Substitutions in an antibody Fv against Gar1

The starting design was an antibody Fv modelled across the strands and neighbouring loops of Gar1, an H/ACA RNA-protein complex protein from Nitrososphaerota. All structures and outcomes here are computed predictions, and none was measured.

Target: MEEVGTVLRRARSGMVIVKLKREPKEGQVLCDSKGRPVGKVVEVFGPVRSPYASLMPKTDRVEGLLGEKVFTRD

Starting design: VH: EVQLVESGGGLVKPGGSLRLSCAASGFTVGDFHMNWVRQAPGKGLEWVGRILDKAFDPPTDYAAPVKGRFTISRDDSKNTLYLQMNSLKSEDTAVYYCTTSLVAIGKGSLGSYWGQGTLVTVSS VL: QSVLTQPPSVSGAPGQRVTISCTGSSSNILGRNSVYWYQQLPGTAPKLIIYGNDDRPSGVPDRFSASKSGPSASLAITGLQAEDEADYYCQSRLRRGGTLMVFGTGTKVTVL

Computed backbone of the complex, before any changes:
């Protein structure tokens, strides 16, 4: 698993917002440190030097993930 | 119910200015990434620009043909998105739509909301 | 010059299947970014019918489906009905300095 970024917040749009350290592909599923799905990448946005992702959540426990790292599964 | 209503279109001479409004109801406009999309008569859709939600203090992004001439802004107290258009050209003639980015619409589904558009005609 | 190219028109009889292609001018544009599809009925605003390459918003009939492979995406309409007569646009994103949205050239679907 490779680290992608950190869960920043739940947007009012219903999406999970991730502050990215590297850009995933849209449609990629991101996971927590235990490999459990967090969400599917809907959009990568923001400046290229300060990117974010919006995730369609795949978990009911988004609040428990705030500040946690997210990863790709290889 | 979510609704977007554009206004402020009309006839304007080349080189002129016009400000379009997009009034939102059923949601708070600052909570979403918002876009302007235009469609010249009989032509396809063309993206104009985008403003991120208020949590990101926007970098706005613009299509090349309008960059430097058009400015997107938001007034949270009026729940309204704006498009300021300066140095208008005949090729700016189009119906202008405001729309949301992809948002949750219930039942685990995503969607986007669109207004019905306002016509801008740039002609002598 | 358009980044996403669609056929200008396709047609079919009621009950038939039609497909609409959407081809990126570069293999990278559709390789990293999801494709969206919009339906625009005459005189109305566009409506999102496919997001994330192949997902339907709630309320969109399952006779609409889509896929993406390499530099190309496809929208399929099965069981074609008179109300499907509309213009259809693909849309994707391009990350270049920021995020740009790009629409396809559009396809008119005619129901015979």
């Amino acid at each position: 698993m490779e680290e992608v970024g950190t869960v920043l917040r739940r947007a009012r749009s219903g999406m999970v917002i991730v502050k990215l350290k590297r850009e995933p592909k849209e449609g990629q599923v991101l996971c927590d440190s235990k490999g459990r799905p967090v969400g599917k990448v809907v959009e990568v946005f923001g400046p290229v030097r300060s990117p974010y992702a919006s995730l369609m959540p795949k978990t009911d426990r988004v609040e428990g993930l705030l500040g946690e790292k997210v990863f790709t599964r290889d | 119910e979510v609704q977007l209503v554009e206004s402020g279109g009309g006839l304007v001479k080349p080189g002129g200015s016009l400000r379009l409004s997009c009034a939102a109801s059923g949601f708070t406009v600052g909570d979403f990434h918002m876009n302007w999309v235009r469609q010249a008569p009989g032509k396809g859709l063309e993206w104009v620009g985008r403003i991120l939600d208020k949590a990101f203090d926007p970098p706005t992004d613009y299509a090349a043909p309008v960059k430097g001439r058009f400015t997107i802004s938001r007034d949270d107290s009026k729940n309204t998105l704006y498009l300021q258009m300066n140095s208008l050209k005949s090729e700016d003639t189009a119906v202008y739509y405001c729309t949301t980015s992809l948002v949750a619409i219930g039942k685990g589904s995503l969607g986007s909301y669109w207004g019905q558009g306002t016509l801008v005609t740039v002609s002598s | 010059q358009s980044v996403l190219t669609q056929p200008p028109s396709v047609s079919g009889a009621p009950g038939q299947r039609v497909t609409i292609s959407c081809t990126g001018s570069s293999s990278n544009i559709l390789g990293r970014n999801s494709v969206y599809w919009y339906q625009q009925l005459p005189g109305t605003a566009p409506k999102l019918i496919i997001y994330g390459n192949d997902d339907r918003p709630s309320g969109v009939p399952d006779r609409f489906s889509a896929s993406k492979s390499g530099p190309s995406a496809s929208l399929a309409i099965t069981g074609l009905q008179a109300e499907d007569e509309a213009d259809y646009y693909c849309q994707s994103r391009l990350r270049r300095g920021g995020t740009l949205m790009v629409f396809g050239t559009g396809t008119k679907v005619t129901v015979l």

Numbering is sequential along each chain, and residues without a VH or VL label are the target's. VH H33, L52 and F56 gathered around F45, while CDR-H3 lay over S13, M15, V42 and M56. VH R50 paired with E43 and VH D53 with R9. Across the interface, VL R93 and R95 met E26 and E23, and VL D55 met K40.

In round 1, the binder bearing R to K at position 93 of VL was predicted to bind about as well as the starting design. The arginine had formed a salt bridge with E26 and rested against E43. Lysine bridged to both, although VL T99 lost its hydrogen bond to the V44 backbone. Either positive side chain seemed to suit this acidic spot, and the starting design remained the current lead.

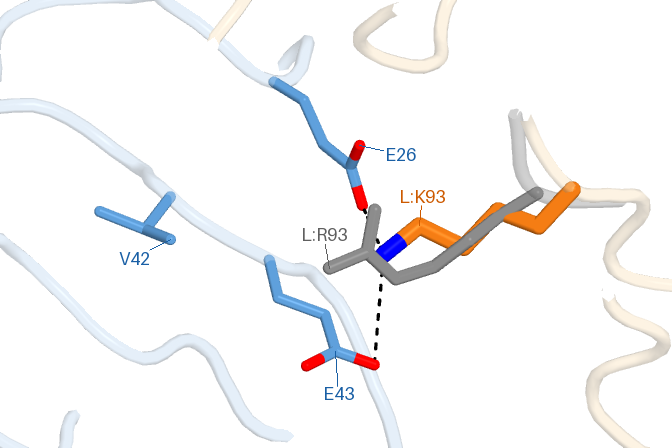
VL R93K beside target E26, V42 and E43, with the old side chain gray, the new one orange and target residues blue. Throughout, dashed lines are the polar contacts of just the one model drawn; a bond that most other predictions lack is treated as absent in the text.

Round 2 tested Y to F at position 36 and R to V at position 95, both in VL, and gave a looser predicted binder. Without the hydroxyl, VL F36 could not hydrogen bond to the V42 backbone. Valine gave up the arginine's salt bridge with E23 and its contacts along V44, F45 and G46. VL D54 gained a salt bridge with K40, but the pair was dropped.

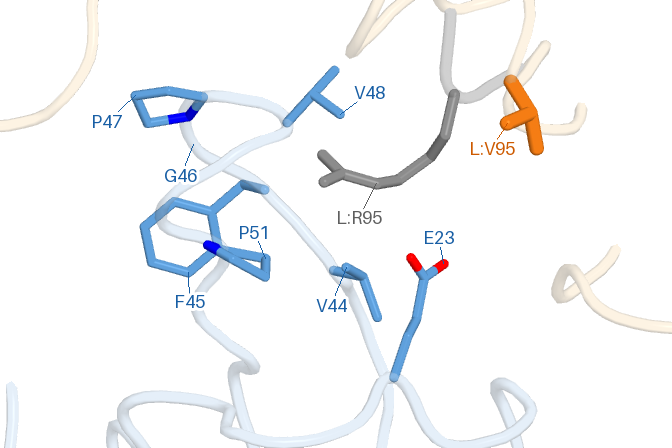
VL R95V with target E23, V44, F45 and G46.

Introduced together in round 3, D to E at position 53 and I to R at position 105, both in VH, improved predicted binding. The longer acid kept the salt bridge with R9, neither residue at VH 105 held a lasting contact, and VH A104 settled against G14. These small shifts did not clearly explain the gain or assign it to either substitution. Both went into the current lead.

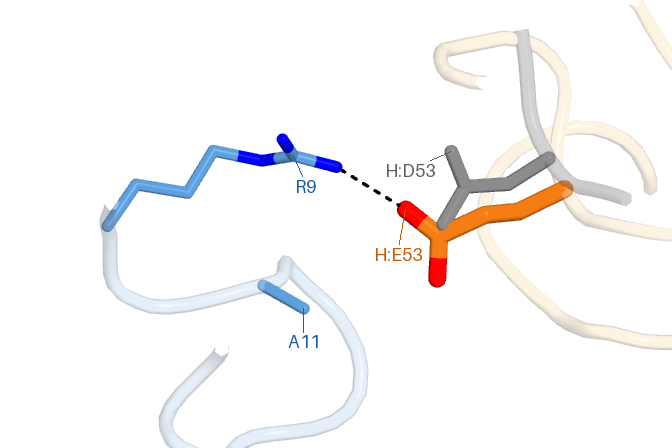
VH D53E near target R9 and A11.

In round 4, the binder with L to F at position 52 and F to L at position 56 of VH, plus D to E at position 54 of VL, was predicted to bind far worse than the current lead. Both VH positions still touched F45, and VH L56 still reached Y52, though swapping ring and branched side chain may have spoiled the fit. VL 54 lost its salt bridge with K40, and VL Y36 its bond to the V42 backbone. None was kept.

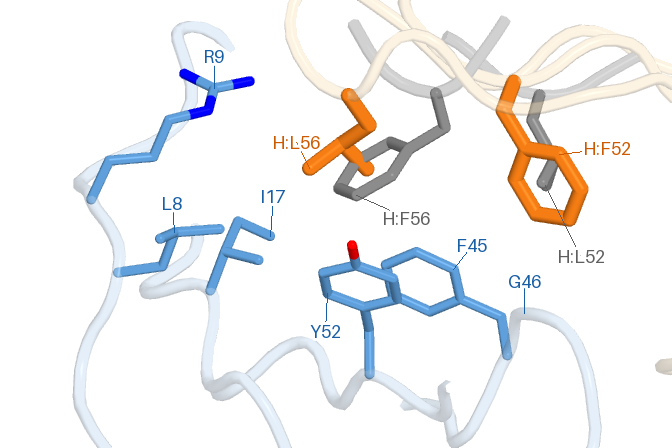
VH F56L and L52F around target I17, F45 and Y52.

Round 5 evaluated F to E at position 56 and L to F at position 102, both in VH, and predicted binding was much looser. Glutamate abandoned F45 and Y52, plausibly because a charged group is a poor partner for those rings. VH F102 kept the leucine's contact with V42 but lost M15. The current lead stood.

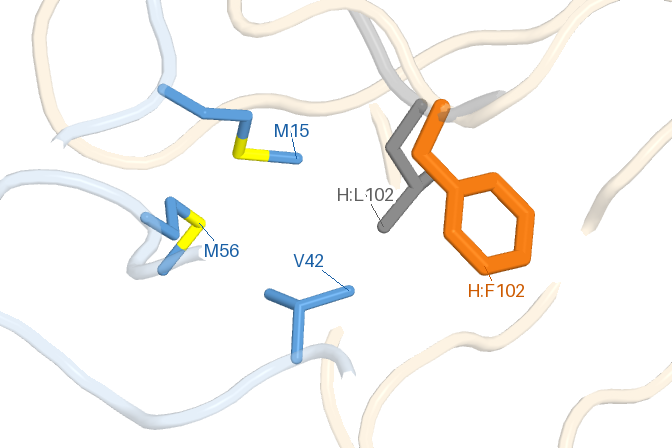
VH L102F beside target M15, V42 and M56.

In round 6, H to N at position 33 of VH, with R to L at position 32 and D to A at position 55 of VL, severely impaired predicted binding. Asparagine only grazed F45, where histidine had rested. VL L32 lost the arginine's hydrogen bonds to the backbones of E23 and E26, and alanine could not keep the salt bridge with K40. With separate sites weakened at once, the blame could not be divided, and the set was discarded.

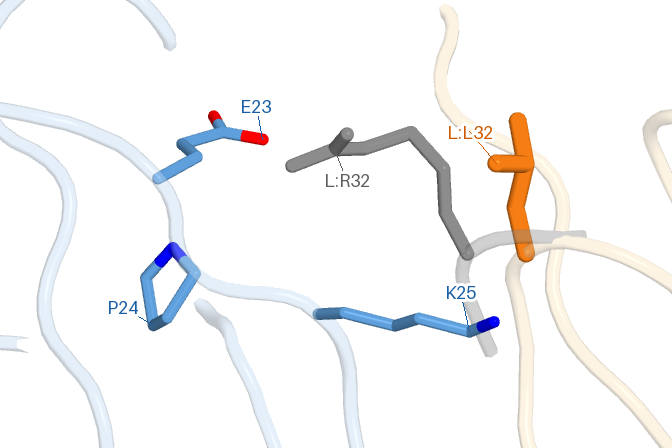
VL R32L near target E23, P24 and K25.

The round 7 binder carried D to S at position 31, R to A at position 50 and F to L at position 56, all in VH, and was predicted to bind far worse. The original residues had engaged R12, E43 and the F45/Y52 pair, respectively. The variant could not be placed reliably on the target, so its contacts offered no explanation. It was set aside.

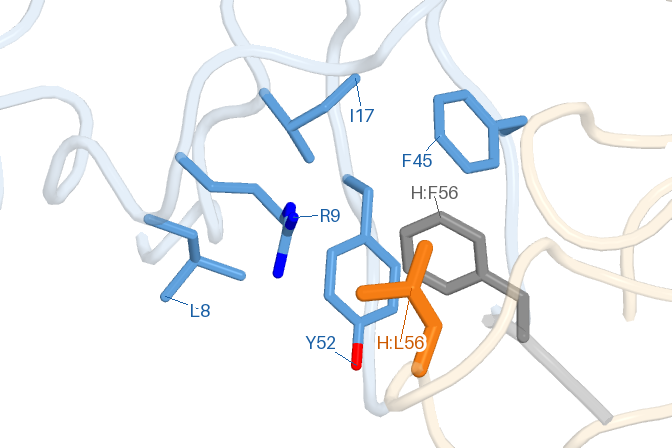
VH F56L with target I17, F45 and Y52.

Round 8 tested G to R at position 52 of VL alone, and the result was a much looser predicted binder. Glycine had hydrogen bonded to K40 through its backbone. Arginine lost that bond and pressed a positive charge against the lysine, while the salt bridge from VL D55 to K40 disappeared. Repulsion and crowding were the likely causes, and glycine stayed.

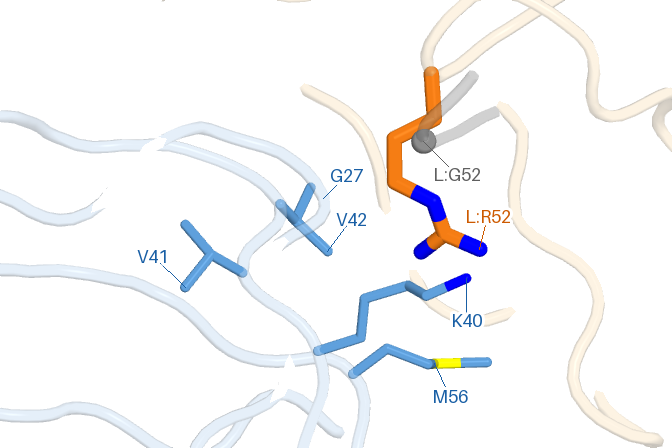
VL G52R near target K40, V42 and M56.

In round 9, R to Y at position 50 and F to L at position 56 of VH, with R to I at position 93 of VL, greatly impaired predicted binding. Removing both arginines erased their salt bridges with E43, along with the one from VL 93 to E26. VH L56 still touched F45 and Y52, and new contacts appeared nearby, but these apparently could not compensate for leaving the acids unpaired. Nothing was carried forward.

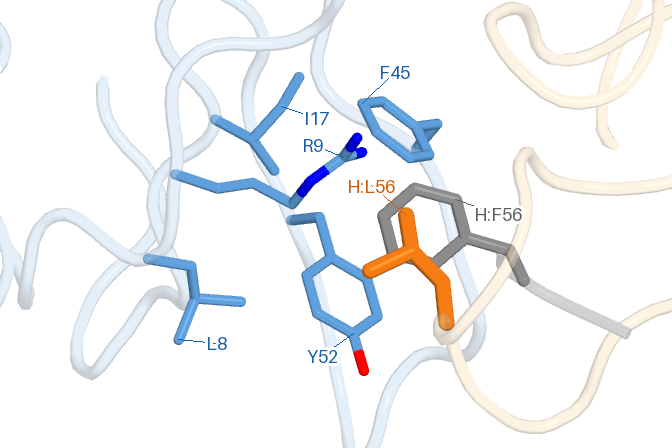
VH F56L among target I17, F45 and Y52.

In round 10, the binder bearing E to D at position 53 of VH and R to N at position 95 of VL was predicted to bind worse. The restored aspartate still paired with R9. Asparagine, short and neutral, merely brushed E23 and lost the stretch from V44 to G46, while VL R32 let go of E23 and K25. The visible damage lay on the VL side, though the reversion may have contributed. Both were rejected.

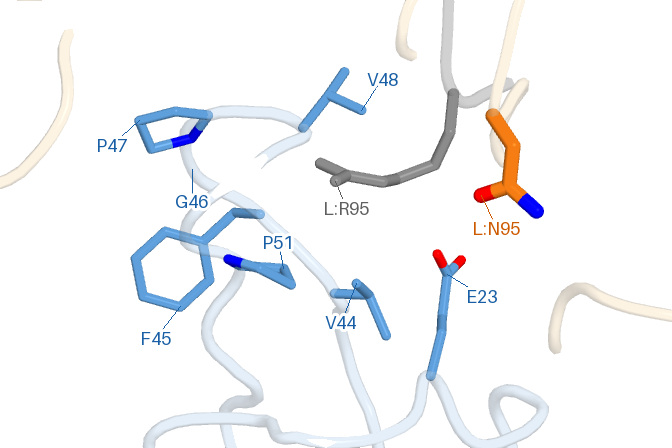
VL R95N with target E23, V44, F45 and G46.

Round 11 evaluated F to M at position 56 of VH and R to Y at position 95 of VL, giving a far looser predicted binder. Methionine held F45 but lost Y52. Tyrosine, like valine and asparagine before it, did not reproduce the arginine's contacts, which suggested that VL 95 needed charge as well as reach. The current lead was unchanged.

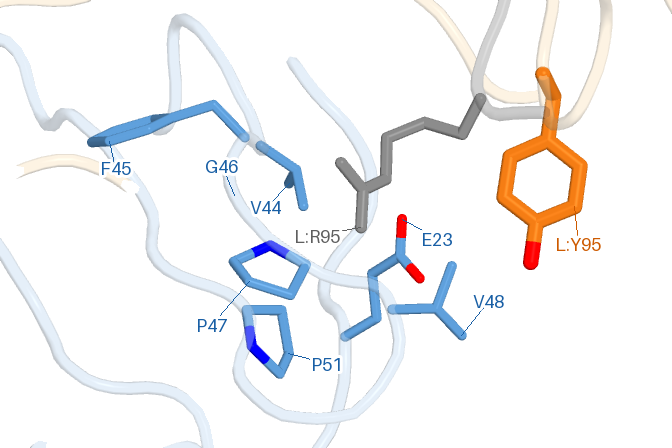
VL R95Y with target E23, V44, F45 and G46.

In round 12, S to V at position 34 of VL had essentially no effect on predicted binding. Valine lost the serine's side-chain hydrogen bond to E26 but kept the backbone bond and the close fit. VL R32 gained a bond to the P24 backbone as VL Y36 lost its bond to V42. The serine hydroxyl looked dispensable, but with no gain, serine stayed.

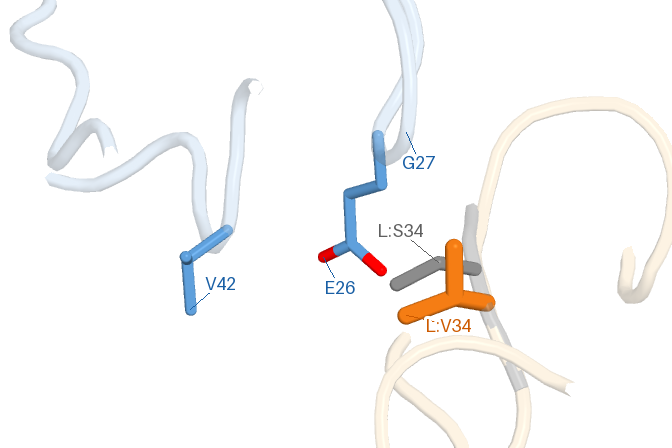
VL S34V beside target E26, G27 and V42.

The round 13 binder, bearing Y to W at position 36 of VL, was predicted to bind better. Tryptophan traded the hydrogen bond to the V42 backbone for nonpolar contact with that residue, and VH K107 came to rest against D60. The broader ring probably covered the valine better, something the smaller phenylalanine had scarcely done. This became the current lead.

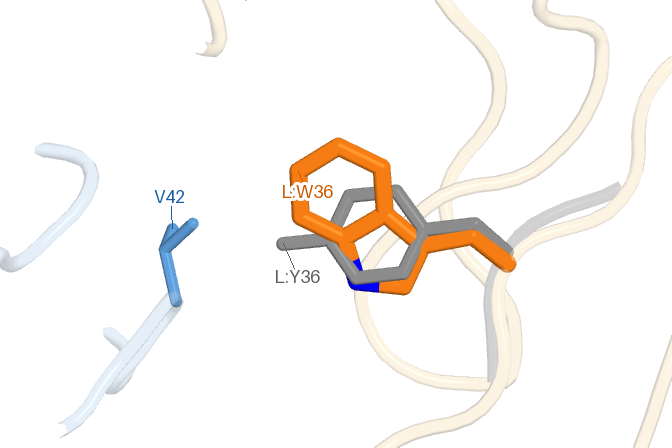
VL Y36W beside target V42.

Round 14 tested R to Y at position 50 and G to R at position 106 of VH, with G to S at position 31 of VL, and predicted binding was looser. Tyrosine again forfeited the salt bridge with E43, and neither replacement for glycine made a firm contact. Despite gains elsewhere, VH A104 left G14 and M15, and VH K107 left P57, perhaps because CDR-H3 had relied on a flexible glycine. The set was dropped.

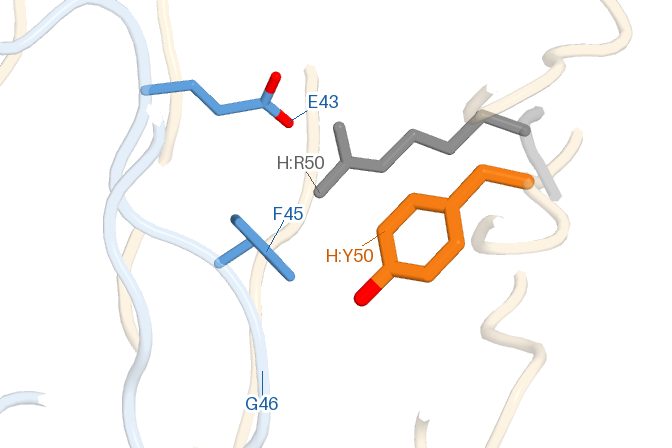
VH R50Y near target E43, F45 and G46.

In round 15, R to V at position 50 of VH and R to S at position 93 of VL sharply impaired predicted binding. Valine lost the salt bridge with E43. Serine offered E26 a hydrogen bond in place of a salt bridge and no longer reached V42 or E43. As in round 9, stripping both positive charges from this acidic patch was the likely problem. Both arginines stayed.

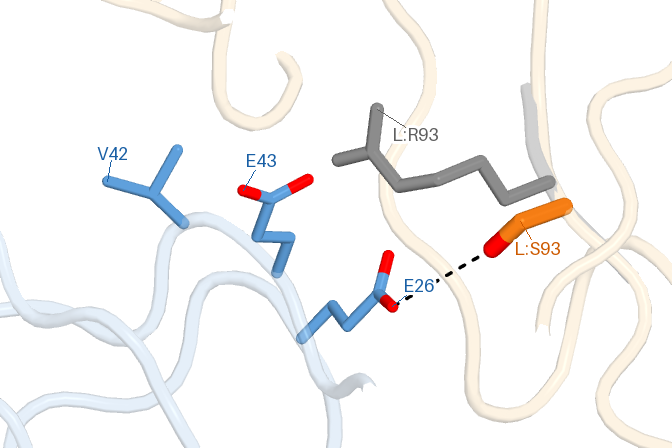
VL R93S with target E26, V42 and E43.

In round 16, the binder with G to K at position 108 of VH, plus N to Y at position 33 and T to Y at position 99 of VL, was predicted to bind better. VL Y33 kept its contact with E26, and both tyrosines hydrogen bonded to E23. Where threonine had only skimmed the surface, VL Y99 lay against V44, F45, V48 and P51. VH K108, like the glycine, just grazed M56. VH R50 lost its salt bridge with E43 as VL R93 gained one. The tyrosines offered the likeliest explanation, though neither was tested alone, and all three substitutions entered the current lead.

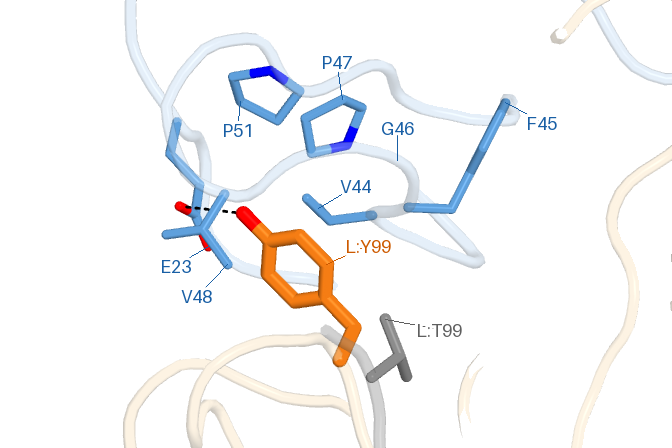
VL T99Y among target E23, V44, F45, V48 and P51.

Round 17 evaluated K to Y at position 108 of VH and Y to F at position 51 of VL, a framework site, and gave a looser predicted binder. VH Y108 found no stable partner, and VL F51 kept M56 but lost V42. VH A104 also slipped off G14 and M56, and VH K107 off K58, so a shift in CDR-H3 may have contributed. Neither was kept.

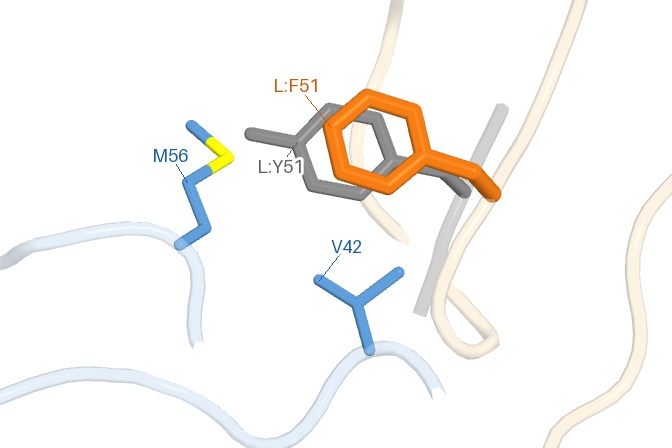
VL Y51F beside target V42 and M56.

The best design overall came from round 16 and carried VH D53E, I105R and G108K with VL N33Y, Y36W and T99Y. It had a confidently modelled interface and was predicted to bind far better than the start.

Final design: VH: EVQLVESGGGLVKPGGSLRLSCAASGFTVGDFHMNWVRQAPGKGLEWVGRILEKAFDPPTDYAAPVKGRFTISRDDSKNTLYLQMNSLKSEDTAVYYCTTSLVARGKKSLGSYWGQGTLVTVSS VL: QSVLTQPPSVSGAPGQRVTISCTGSSSNILGRYSVWWYQQLPGTAPKLIIYGNDDRPSGVPDRFSASKSGPSASLAITGLQAEDEADYYCQSRLRRGGYLMVFGTGTKVTVL

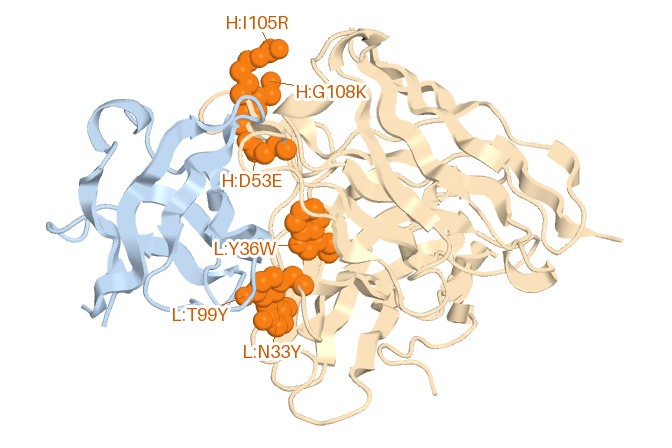
The whole final complex, with the target pale blue, the binder pale orange and side chains that differ from the start as orange spheres.

For this target, the predictions favored positive side chains facing E23, E26 and E43. That meant arginine at VL 95 and arginine or lysine at VL 93, with VL R32 gripping the adjacent backbone. Variants lacking VH R50 also did poorly, but it was never changed alone and its salt bridge was absent from the final model. The basic residues called for the opposite charge, with VL D54 and D55 at K40, an acid at VH 53 for R9, and VH D31 at R12.

On the nonpolar surfaces, the predictions favored aromatic cover: tryptophan at VL 36 over V42, tyrosine at VL 99 across V44, F45, V48 and P51, and phenylalanine at VH 56 against F45 and Y52. VH L102 and VL Y51 covered V42 and M56. Only the tryptophan was shown to help on its own, although every variant replacing VH F56 fared far worse. The modelled results argued against putting a bulky positive residue at VL 52 beside K40, leaving the acidic patch without charged partners, or adding a ring at the expense of a well-placed arginine.